Biochemist: What is the target, and where is its site?

Structural biologist: It is an HPt domain-containing protein from a viral metagenome, possibly just one domain of it. The site is mostly helical, with hydrophobic side chains bordered by acidic ones.

Biochemist: The target sequence is MYSLNKYIFEEVCDNNMELYNDIMETIRCDYNEIIDKMAHELCIPEIRQLVHKLVGVILILEGKNYEIMYYLKLLLNIDKTATNLKHYQTYIKMITDYDKSFLGL

The starting binder, an 82-residue minibinder, is SDEEIREQARTIARRLLRRARRHRRRHGPTDEIDDAYYDFLVNLAGSPRISLRSARILRLVARAFRRLALSPDFDEEEEEEQ

The predicted pose of the binder on its target:
């Protein structure tokens, strides 16, 4: 059971429920694949690739949640500080554990 | 009908481009954000999980989005609709 993403339904799908369901099913599958991969040990290039994809998903769904975007930005810059390299698994956990049902996920 | 689908695709594309242009200052230059939206549409349309009807609509949306993003008039129209 999923919450309706009103932005996608009204603005992207023009109130077309068939198109909405097709789009959201695809996004949910892509999102879940990303989250599942992030649950395993990853090298830095893999983290950057997955985070880049996830940023795209969140932006398209009109995610206004600055907490998720904060951790995603830290992961995009994972090699910029020793702190990021030390704590990146915590950032991943914050992202994966956060309730995103309000986006329709 | 094909004409109704094309009109719907143009409407959707216009809405998406307006949103992409609102994000430009926060996330980078407009053409980088435009490209991200375009790539998203193309990726969805090519998904093995999406119906043929929805893929056709999304391909038309992607085409219309790209055409509008390259149009010099779009930003002026957006300012007039504020």
């Amino acid at each position: 059971m999923y919450s309706l993403n009103k932005y996608i339904f009204e603005e992207v799908c023009d109130n077309n429920m068939e198109l909405y369901n097709d789009i959201m099913e695809t996004i949910r599958c892509d999102y879940n694949e990303i989250i599942d991969k992030m649950a395993h040990e990853l090298c830095i290039p893999e983290i950057r690739q997955l985070v880049h994809k996830l940023v795209g998903v969140i932006l398209i769904l009109e995610g206004k949640n600055y907490e998720i975007m904060y951790y995603l930005k830290l992961l995009l810059n994972i090699d910029k500080t020793a702190t990021n390299l030390k704590h990146y698994q915590t950032y991943i956990k914050m992202i994966t554990d956060y309730d995103k049902s309000f986006l329709g996920l | 009908s094909d004409e109704e689908i094309r009109e719907q695709a143009r409407t959707i594309a216009r809405r998406l481009l307006r949103r992409a242009r609102r994000h430009r200052r926060r996330h980078g230059p407009t053409d980088e954000i435009d490209d991200a939206y375009y790539d998203f549409l193309v990726n969805l349309a090519g998904s093995p999980r999406i119906s043929l009807r929805s893929a056709r609509i999304l391909r038309l949306v992607a085409r219309a989005f790209r055409r509008l993003a390259l149009s010099p008039d779009f930003d002026e129209e957006e300012e007039e609709e504020q």

Structural biologist: All structures and binding outcomes here are computed, with no experiment behind them. Each candidate is built on, and compared with, the best design so far, the incumbent. Swapped residues are the binder's, and the partners they touch are the target's.

Biochemist: Take Phe40→Glu. This helix 2 phenylalanine rests against Ile27 and Ile60. Which way does predicted binding move?

Structural biologist: Upward, making this the incumbent. Glu40 lies along Gly56, Val57 and Ile60, and binder Tyr37 gains a hydrogen bond to the backbone of target Leu59. A slimmer side chain may let the helix settle, though the nearby negative charge of target Asp30 makes the gain hard to explain.

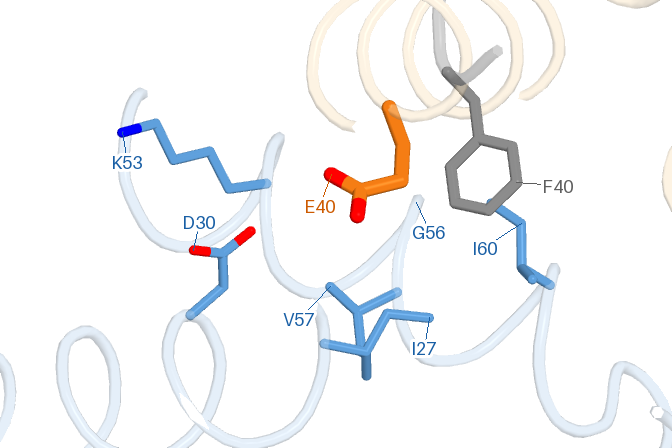
Phe40→Glu near target Ile27, Asp30 and Ile60, with the old side chain gray, the new orange and target residues blue. Here and below, any dashes link polar atoms that lie close in one sampled model; the description keeps to bonds found in a majority of the models.

Biochemist: Consider Leu16→Pro + Arg19→Asp + Tyr37→Phe + Asp39→Gly. In helix 1, Leu16 grazes Val12 and Arg19 pairs with Glu11. Tyr37 hydrogen-bonds to Leu59, and Asp39 to His52. Is this a predicted upgrade?

Structural biologist: No, a large downgrade. Positions 16, 19 and 39 lose steady contact, and Phe37 keeps only its packing. Proline and glycine may also destabilize their helices, but no single swap can be blamed.

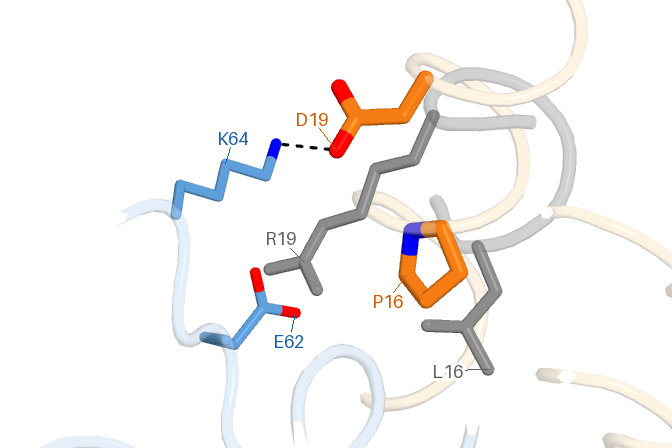
Arg19→Asp and Leu16→Pro with target Glu62 and Lys64, the old binder overlaid on the new pose.

Biochemist: Could Ile50→Tyr, at a loop residue touching Asp22, weaken the interaction?

Structural biologist: Yes, it is predicted to weaken it greatly. Tyr50 still meets Asp22, but contacts with target Glu25, Leu59 and Met69 disappear elsewhere. The bulky ring may nudge the binder out of place.

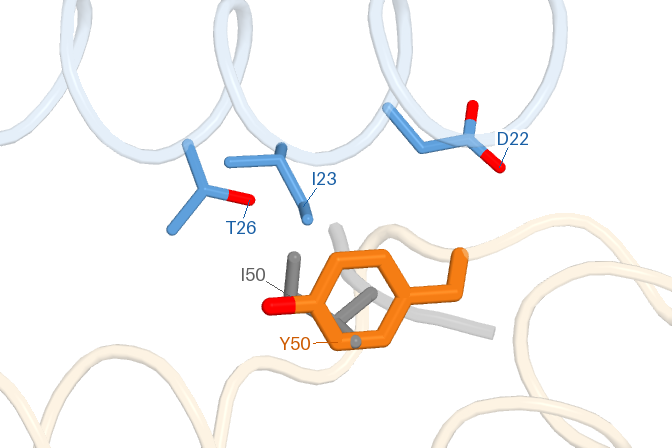
Ile50→Tyr beside target Asp22, Ile23 and Thr26.

Biochemist: How does predicted binding shift with Ile12→Glu + Arg19→Lys + Glu40→Ser + Arg49→Tyr? Ile12 contacts Val12 and Asp14, Arg19 pairs with Glu11, Glu40 covers Gly56, Val57 and Ile60, and Arg49 touches Glu25 and Cys29.

Structural biologist: Steeply downward, with no reliable binding mode. Putting glutamate near target Asp14 and shortening position 40 are both plausible causes.

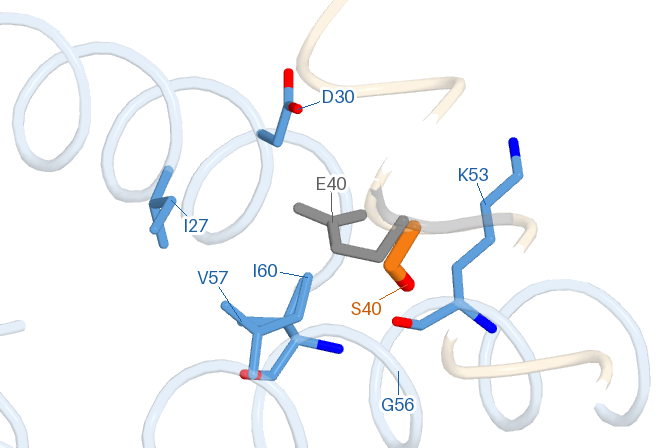
Glu40→Ser with target Asp30, Gly56, Val57 and Ile60.

Biochemist: Is Arg15→Gln + His27→Phe + Ala36→Tyr an upgrade? Arg15 contacts Glu11 and forms a salt bridge with Asp14, His27 meets Tyr66 and Lys73, and Ala36 touches His52 and Val55.

Structural biologist: Yes, a predicted upgrade, and all three carry forward. Gln15 keeps a hydrogen bond to the Glu11 backbone, Phe27 lies against Met69 and Lys73, and Tyr36 additionally reaches Leu59 and Leu76. Covering more hydrophobic surface probably helps, though the swaps share the credit.

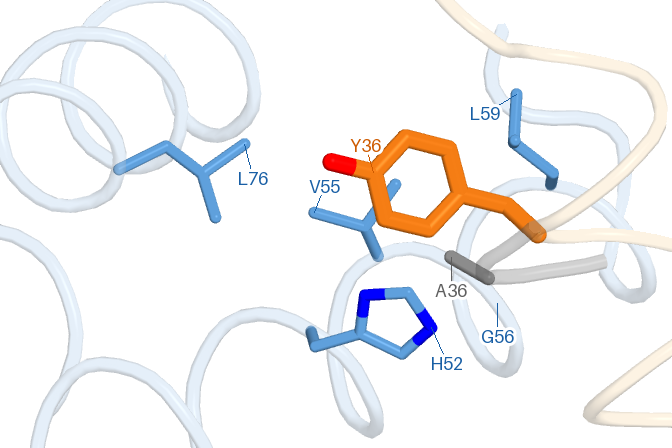
Ala36→Tyr among target His52, Val55, Leu59 and Leu76.

Biochemist: Leu58 in helix 3 nestles against Leu19 and Ile23. Could Leu58→Asn weaken binding?

Structural biologist: Yes, severely in the prediction, which finds no dependable placement. Those hydrocarbon neighbours presumably cannot repay an amide for the water it gives up.

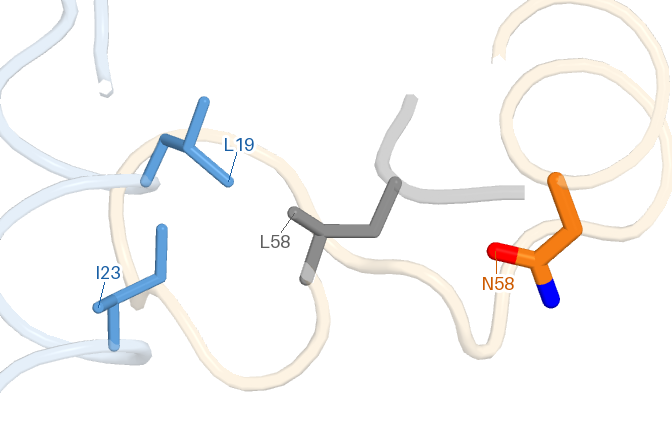
Leu58→Asn, overlaid on the earlier pose, with target Leu19 and Ile23.

Biochemist: Which direction for Arg19→Gly + His23→Tyr + Ile57→Glu? Arg19 now bridges Glu11 and Glu62, His23 touches Leu59 and the Glu62 backbone, and Ile57 brushes Asn16 and Leu19.

Structural biologist: Predicted binding falls sharply, and the binder's position becomes uncertain. Glycine may loosen helix 1, tyrosine may crowd its neighbours, and glutamate adds charge near an acidic surface; these effects cannot be separated.

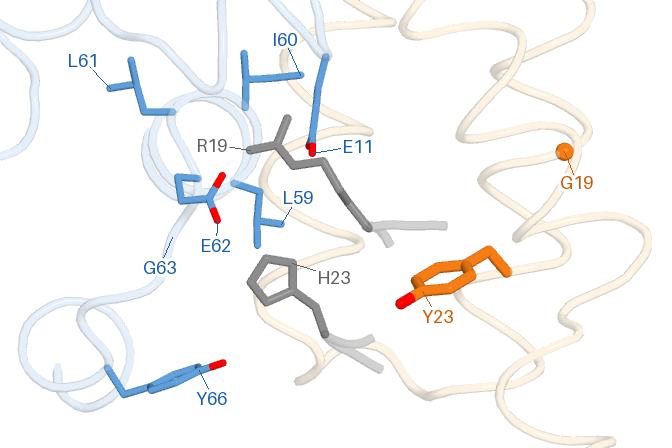
Arg19→Gly and His23→Tyr, overlaid on the earlier pose, near target Glu11, Leu59 and Glu62.

Biochemist: Take Gln15→Ala + Asp31→Pro + Ile33→Asn + Tyr37→Pro. Gln15 bonds to Glu11, Asp31 has no stable partner, Ile33 skims Leu59, and Tyr37 holds Leu59 and Ile60. An upgrade?

Structural biologist: No, a major predicted downgrade. Ala15 and Pro37 make only glancing contacts, while Pro31 and Asn33 make no lasting ones. Proline within helix 2 may also distort it.

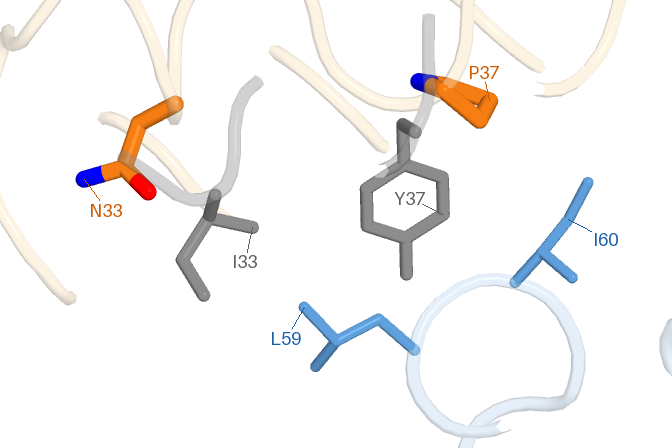
Tyr37→Pro and Ile33→Asn near target Leu59 and Ile60.

Biochemist: Could Tyr37→Leu weaken things? The tyrosine packs against Leu59 and Ile60 and bonds to the Leu59 backbone.

Structural biologist: Unlikely; predicted binding stays similar, and the incumbent remains. Leucine retains both packing partners without the hydrogen bond, suggesting that hydrophobic coverage matters more than the hydroxyl.

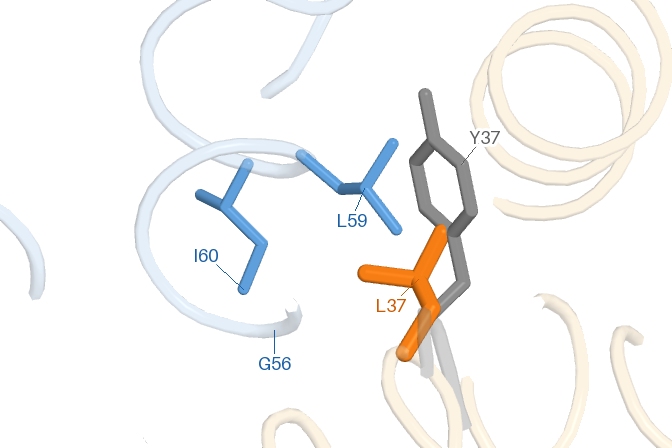
Tyr37→Leu beside target Gly56, Leu59 and Ile60.

Biochemist: Phe27 in helix 1 leans on Met69 and Lys73. Where does Phe27→Leu send binding?

Structural biologist: The prediction shows little movement, so phenylalanine stays. Leu27 keeps Met69 but loses Lys73, while binder His23 picks up Met69. A ring appears optional here.

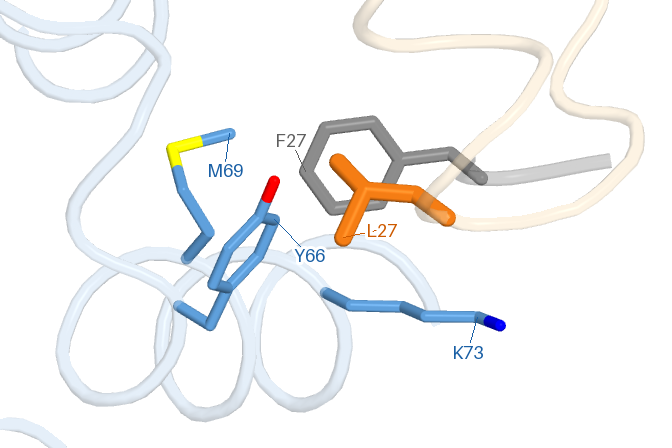
Phe27→Leu with target Tyr66, Met69 and Lys73.

Biochemist: Is Arg10→Glu, at a helix 1 position with no steady partner, an upgrade?

Structural biologist: More of a predicted sidegrade, and it is not kept. Glu10 has no partner either, which probably explains why reversing the charge matters so little.

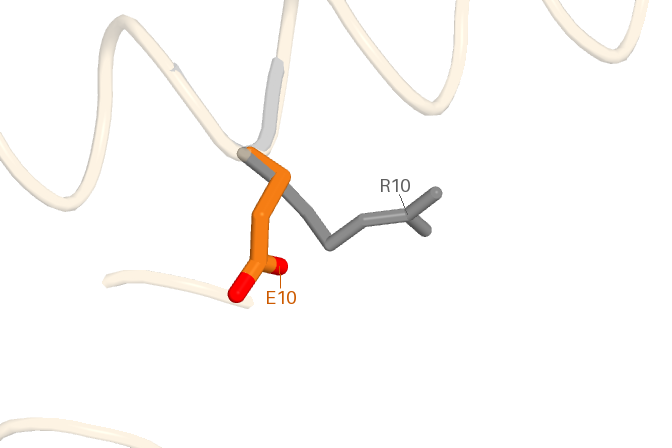
Arg10→Glu, with no target residue close enough to draw.

Biochemist: Could Gln15→Phe + Arg26→Val + Tyr36→His + Glu40→Asp weaken binding? Gln15 bonds to Glu11, Arg26 rests on Tyr66, Tyr36 spans His52, Val55, Leu59 and Leu76, and Glu40 covers Gly56, Val57 and Ile60.

Structural biologist: Yes, the expected loss is large. Phe15 and Val26 make only faint contacts, His36 keeps just His52, and Asp40 just Gly56. The smaller side chains seem to lack reach, although none is tested alone here.

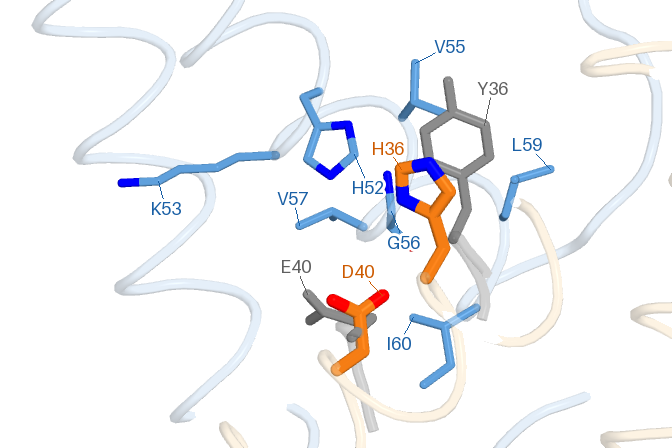
Tyr36→His and Glu40→Asp with target His52, Val55, Gly56 and Ile60.

Biochemist: Ser47, in the loop, hydrogen-bonds to Thr26. Which way does Ser47→Gln go?

Structural biologist: Far downward in the prediction, leaving no convincing complex. Glutamine can hydrogen-bond too, but is probably too long for this close approach.

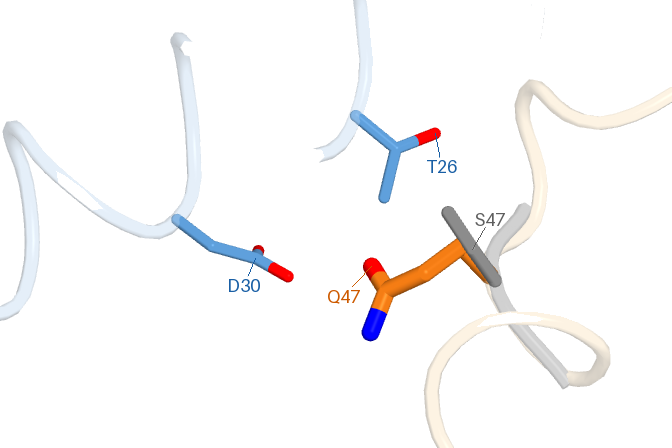
Ser47→Gln, overlaid on the earlier pose, near target Thr26 and Asp30.

Biochemist: Gln15 lies against Glu11 and bonds to its backbone. Is Gln15→Asp an upgrade?

Structural biologist: No, a steep predicted downgrade, without a trustworthy binding mode. Aspartate's side chain cannot donate that hydrogen bond, and its charge likely repels Glu11.

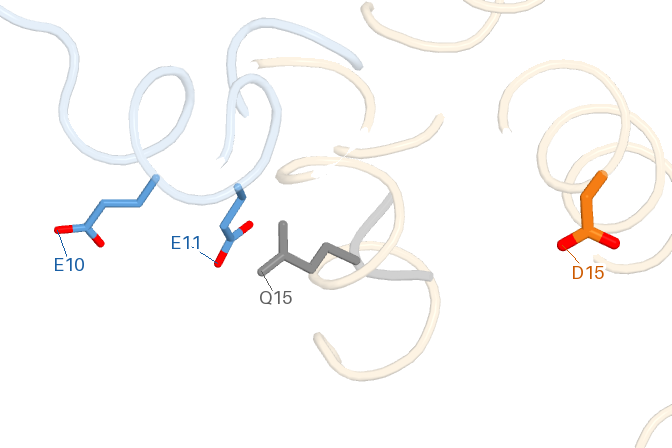
Gln15→Asp, overlaid on the earlier pose, beside target Glu10 and Glu11.

Biochemist: Could Gln15→Asn + Arg19→Gln + His23→Ile + Ile50→Val weaken the interaction? Gln15 bonds to Glu11, Arg19 bridges Glu11 and Glu62, His23 meets Leu59 and Glu62, and Ile50 touches Asp22.

Structural biologist: Unlikely; it is predicted to strengthen it, and becomes the incumbent. Asn15 bonds to both the backbone and side chain of Glu11, Gln19 bonds to the Gly63 backbone, Ile23 rests on Leu59, and Val50 keeps Asp22. Neutral hydrogen bonds may compensate for the lost salt bridges, but individual contributions are unresolved.

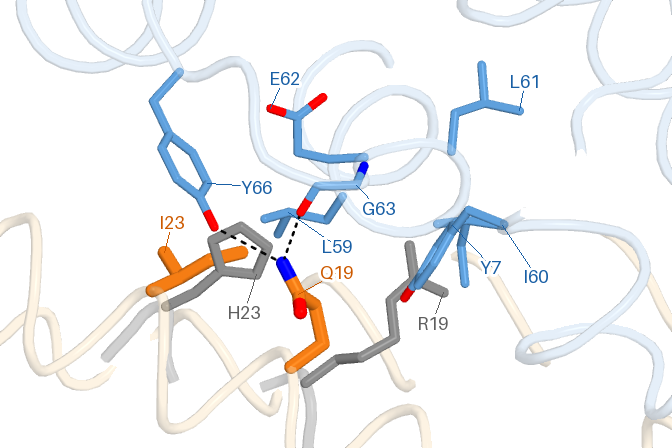
Arg19→Gln and His23→Ile near target Leu59, Glu62 and Gly63.

Biochemist: Loop residue Ser51 hydrogen-bonds to Glu18 and Asp22, also reaching Asp22 through its backbone. What direction for Ser51→Pro?

Structural biologist: Predicted binding deteriorates greatly, and no clear placement emerges. Proline has neither a hydroxyl nor a backbone NH, so it presumably leaves those carboxylates without their donors.

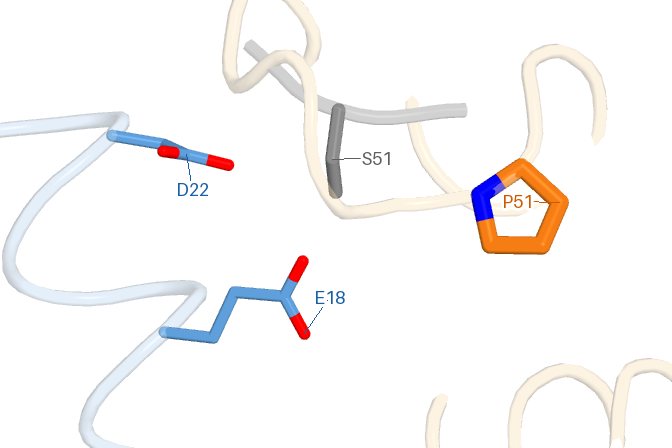
Ser51→Pro, overlaid on the earlier pose, with target Glu18 and Asp22.

Biochemist: Is Glu7→Ala + Leu17→Arg + Ser54→Asn an upgrade? Glu7 and Leu17 have no steady partners, while Ser54 in helix 3 bonds to Asp22.

Structural biologist: No, a large predicted downgrade. The binder shifts, Asn54 trades Asp22 for contact with Leu19, and helix 1 loses its hold on target Asp14. Ala7 and Arg17 remain unengaged. The lost serine bond is a suspect, though Arg17 could disturb the binder's own fold.

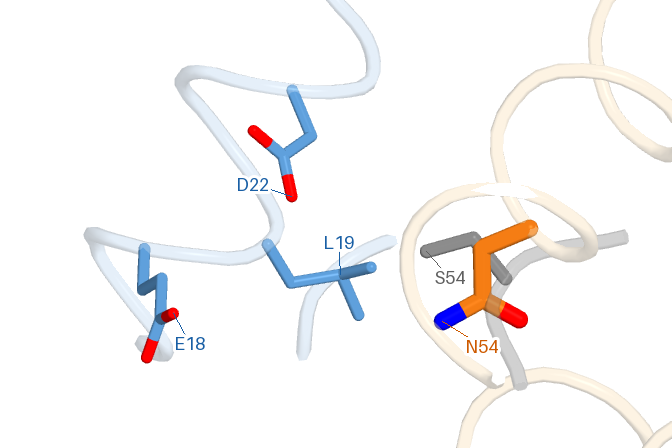
Ser54→Asn near target Glu18, Leu19 and Asp22.

Biochemist: Leu44 in helix 2 sits against Ile23 and Thr26. Could Leu44→Arg weaken binding?

Structural biologist: Yes, drastically in the prediction, with no credible docking. It would likely bury a long, charged side chain in hydrophobic surroundings.

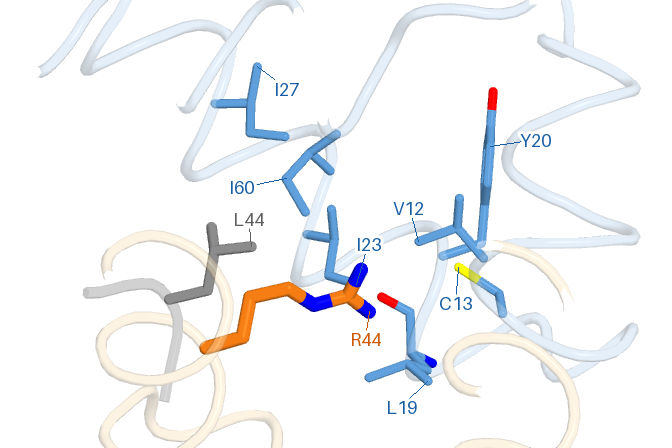
Leu44→Arg, overlaid on the earlier pose, among target Leu19, Ile23, Ile27 and Ile60.

Biochemist: Tyr36 covers His52, Val55, Leu59 and Leu76. Which way does Tyr36→Asn move binding?

Structural biologist: Strongly downward, as modelled. Asn36 forms hydrogen bonds with His52 and still touches Val55, but loses both leucines. Polar bonds apparently cannot replace the ring's broad coverage.

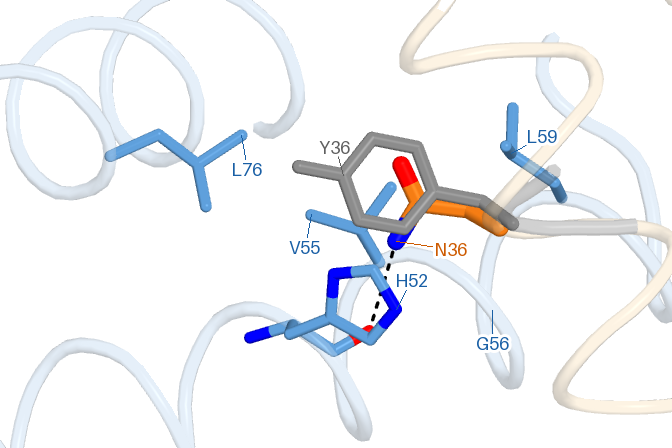
Tyr36→Asn with target His52, Val55, Leu59 and Leu76.

Biochemist: Which design is best overall?

Structural biologist: The one carrying Arg15→Asn + Arg19→Gln + His23→Ile + His27→Phe + Ala36→Tyr + Phe40→Glu + Ile50→Val. It is predicted to bind far better than the start, with a confidently modelled interface.

Its sequence is SDEEIREQARTIARNLLRQARRIRRRFGPTDEIDDYYYDELVNLAGSPRVSLRSARILRLVARAFRRLALSPDFDEEEEEEQ

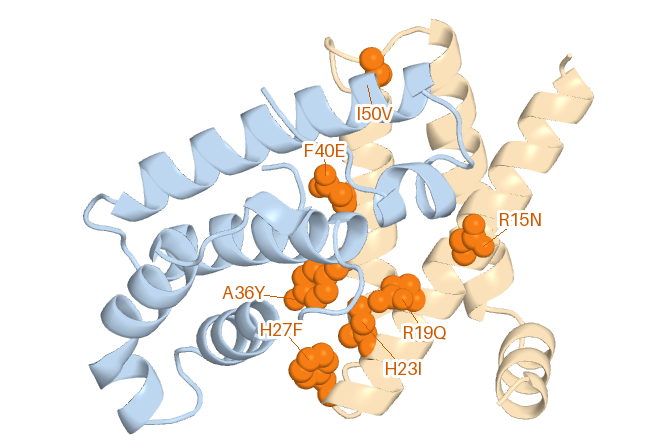
The final complex, with the target pale blue, the binder pale orange and side chains that differ from the start as orange spheres.

Biochemist: So what does this target want from a binder?

Structural biologist: The predictions favor a hydrophobic centre. Binder Leu44 and Leu58 cover target Ile23 and its neighbours, and a large ring at binder position 36 reaches target Leu59 and Leu76. Binder positions 27 and 37 accept leucine as well as an aromatic residue. At binder position 40, glutamate beats phenylalanine, for reasons that remain uncertain.

Around that centre, they favor small, precisely placed hydrogen-bond donors: binder Ser47 for target Thr26, and Ser51 and probably Ser54 for target Asp22. Neutral amides at binder positions 15 and 19 suit target Glu11 and Gly63, though they were only introduced alongside other swaps.

They disfavor polar or charged replacements at binder positions 44 and 58, a small polar residue at 36, negative charge at 15, extra bulk at 47 or 50, and proline at 51, where the backbone itself donates a hydrogen bond.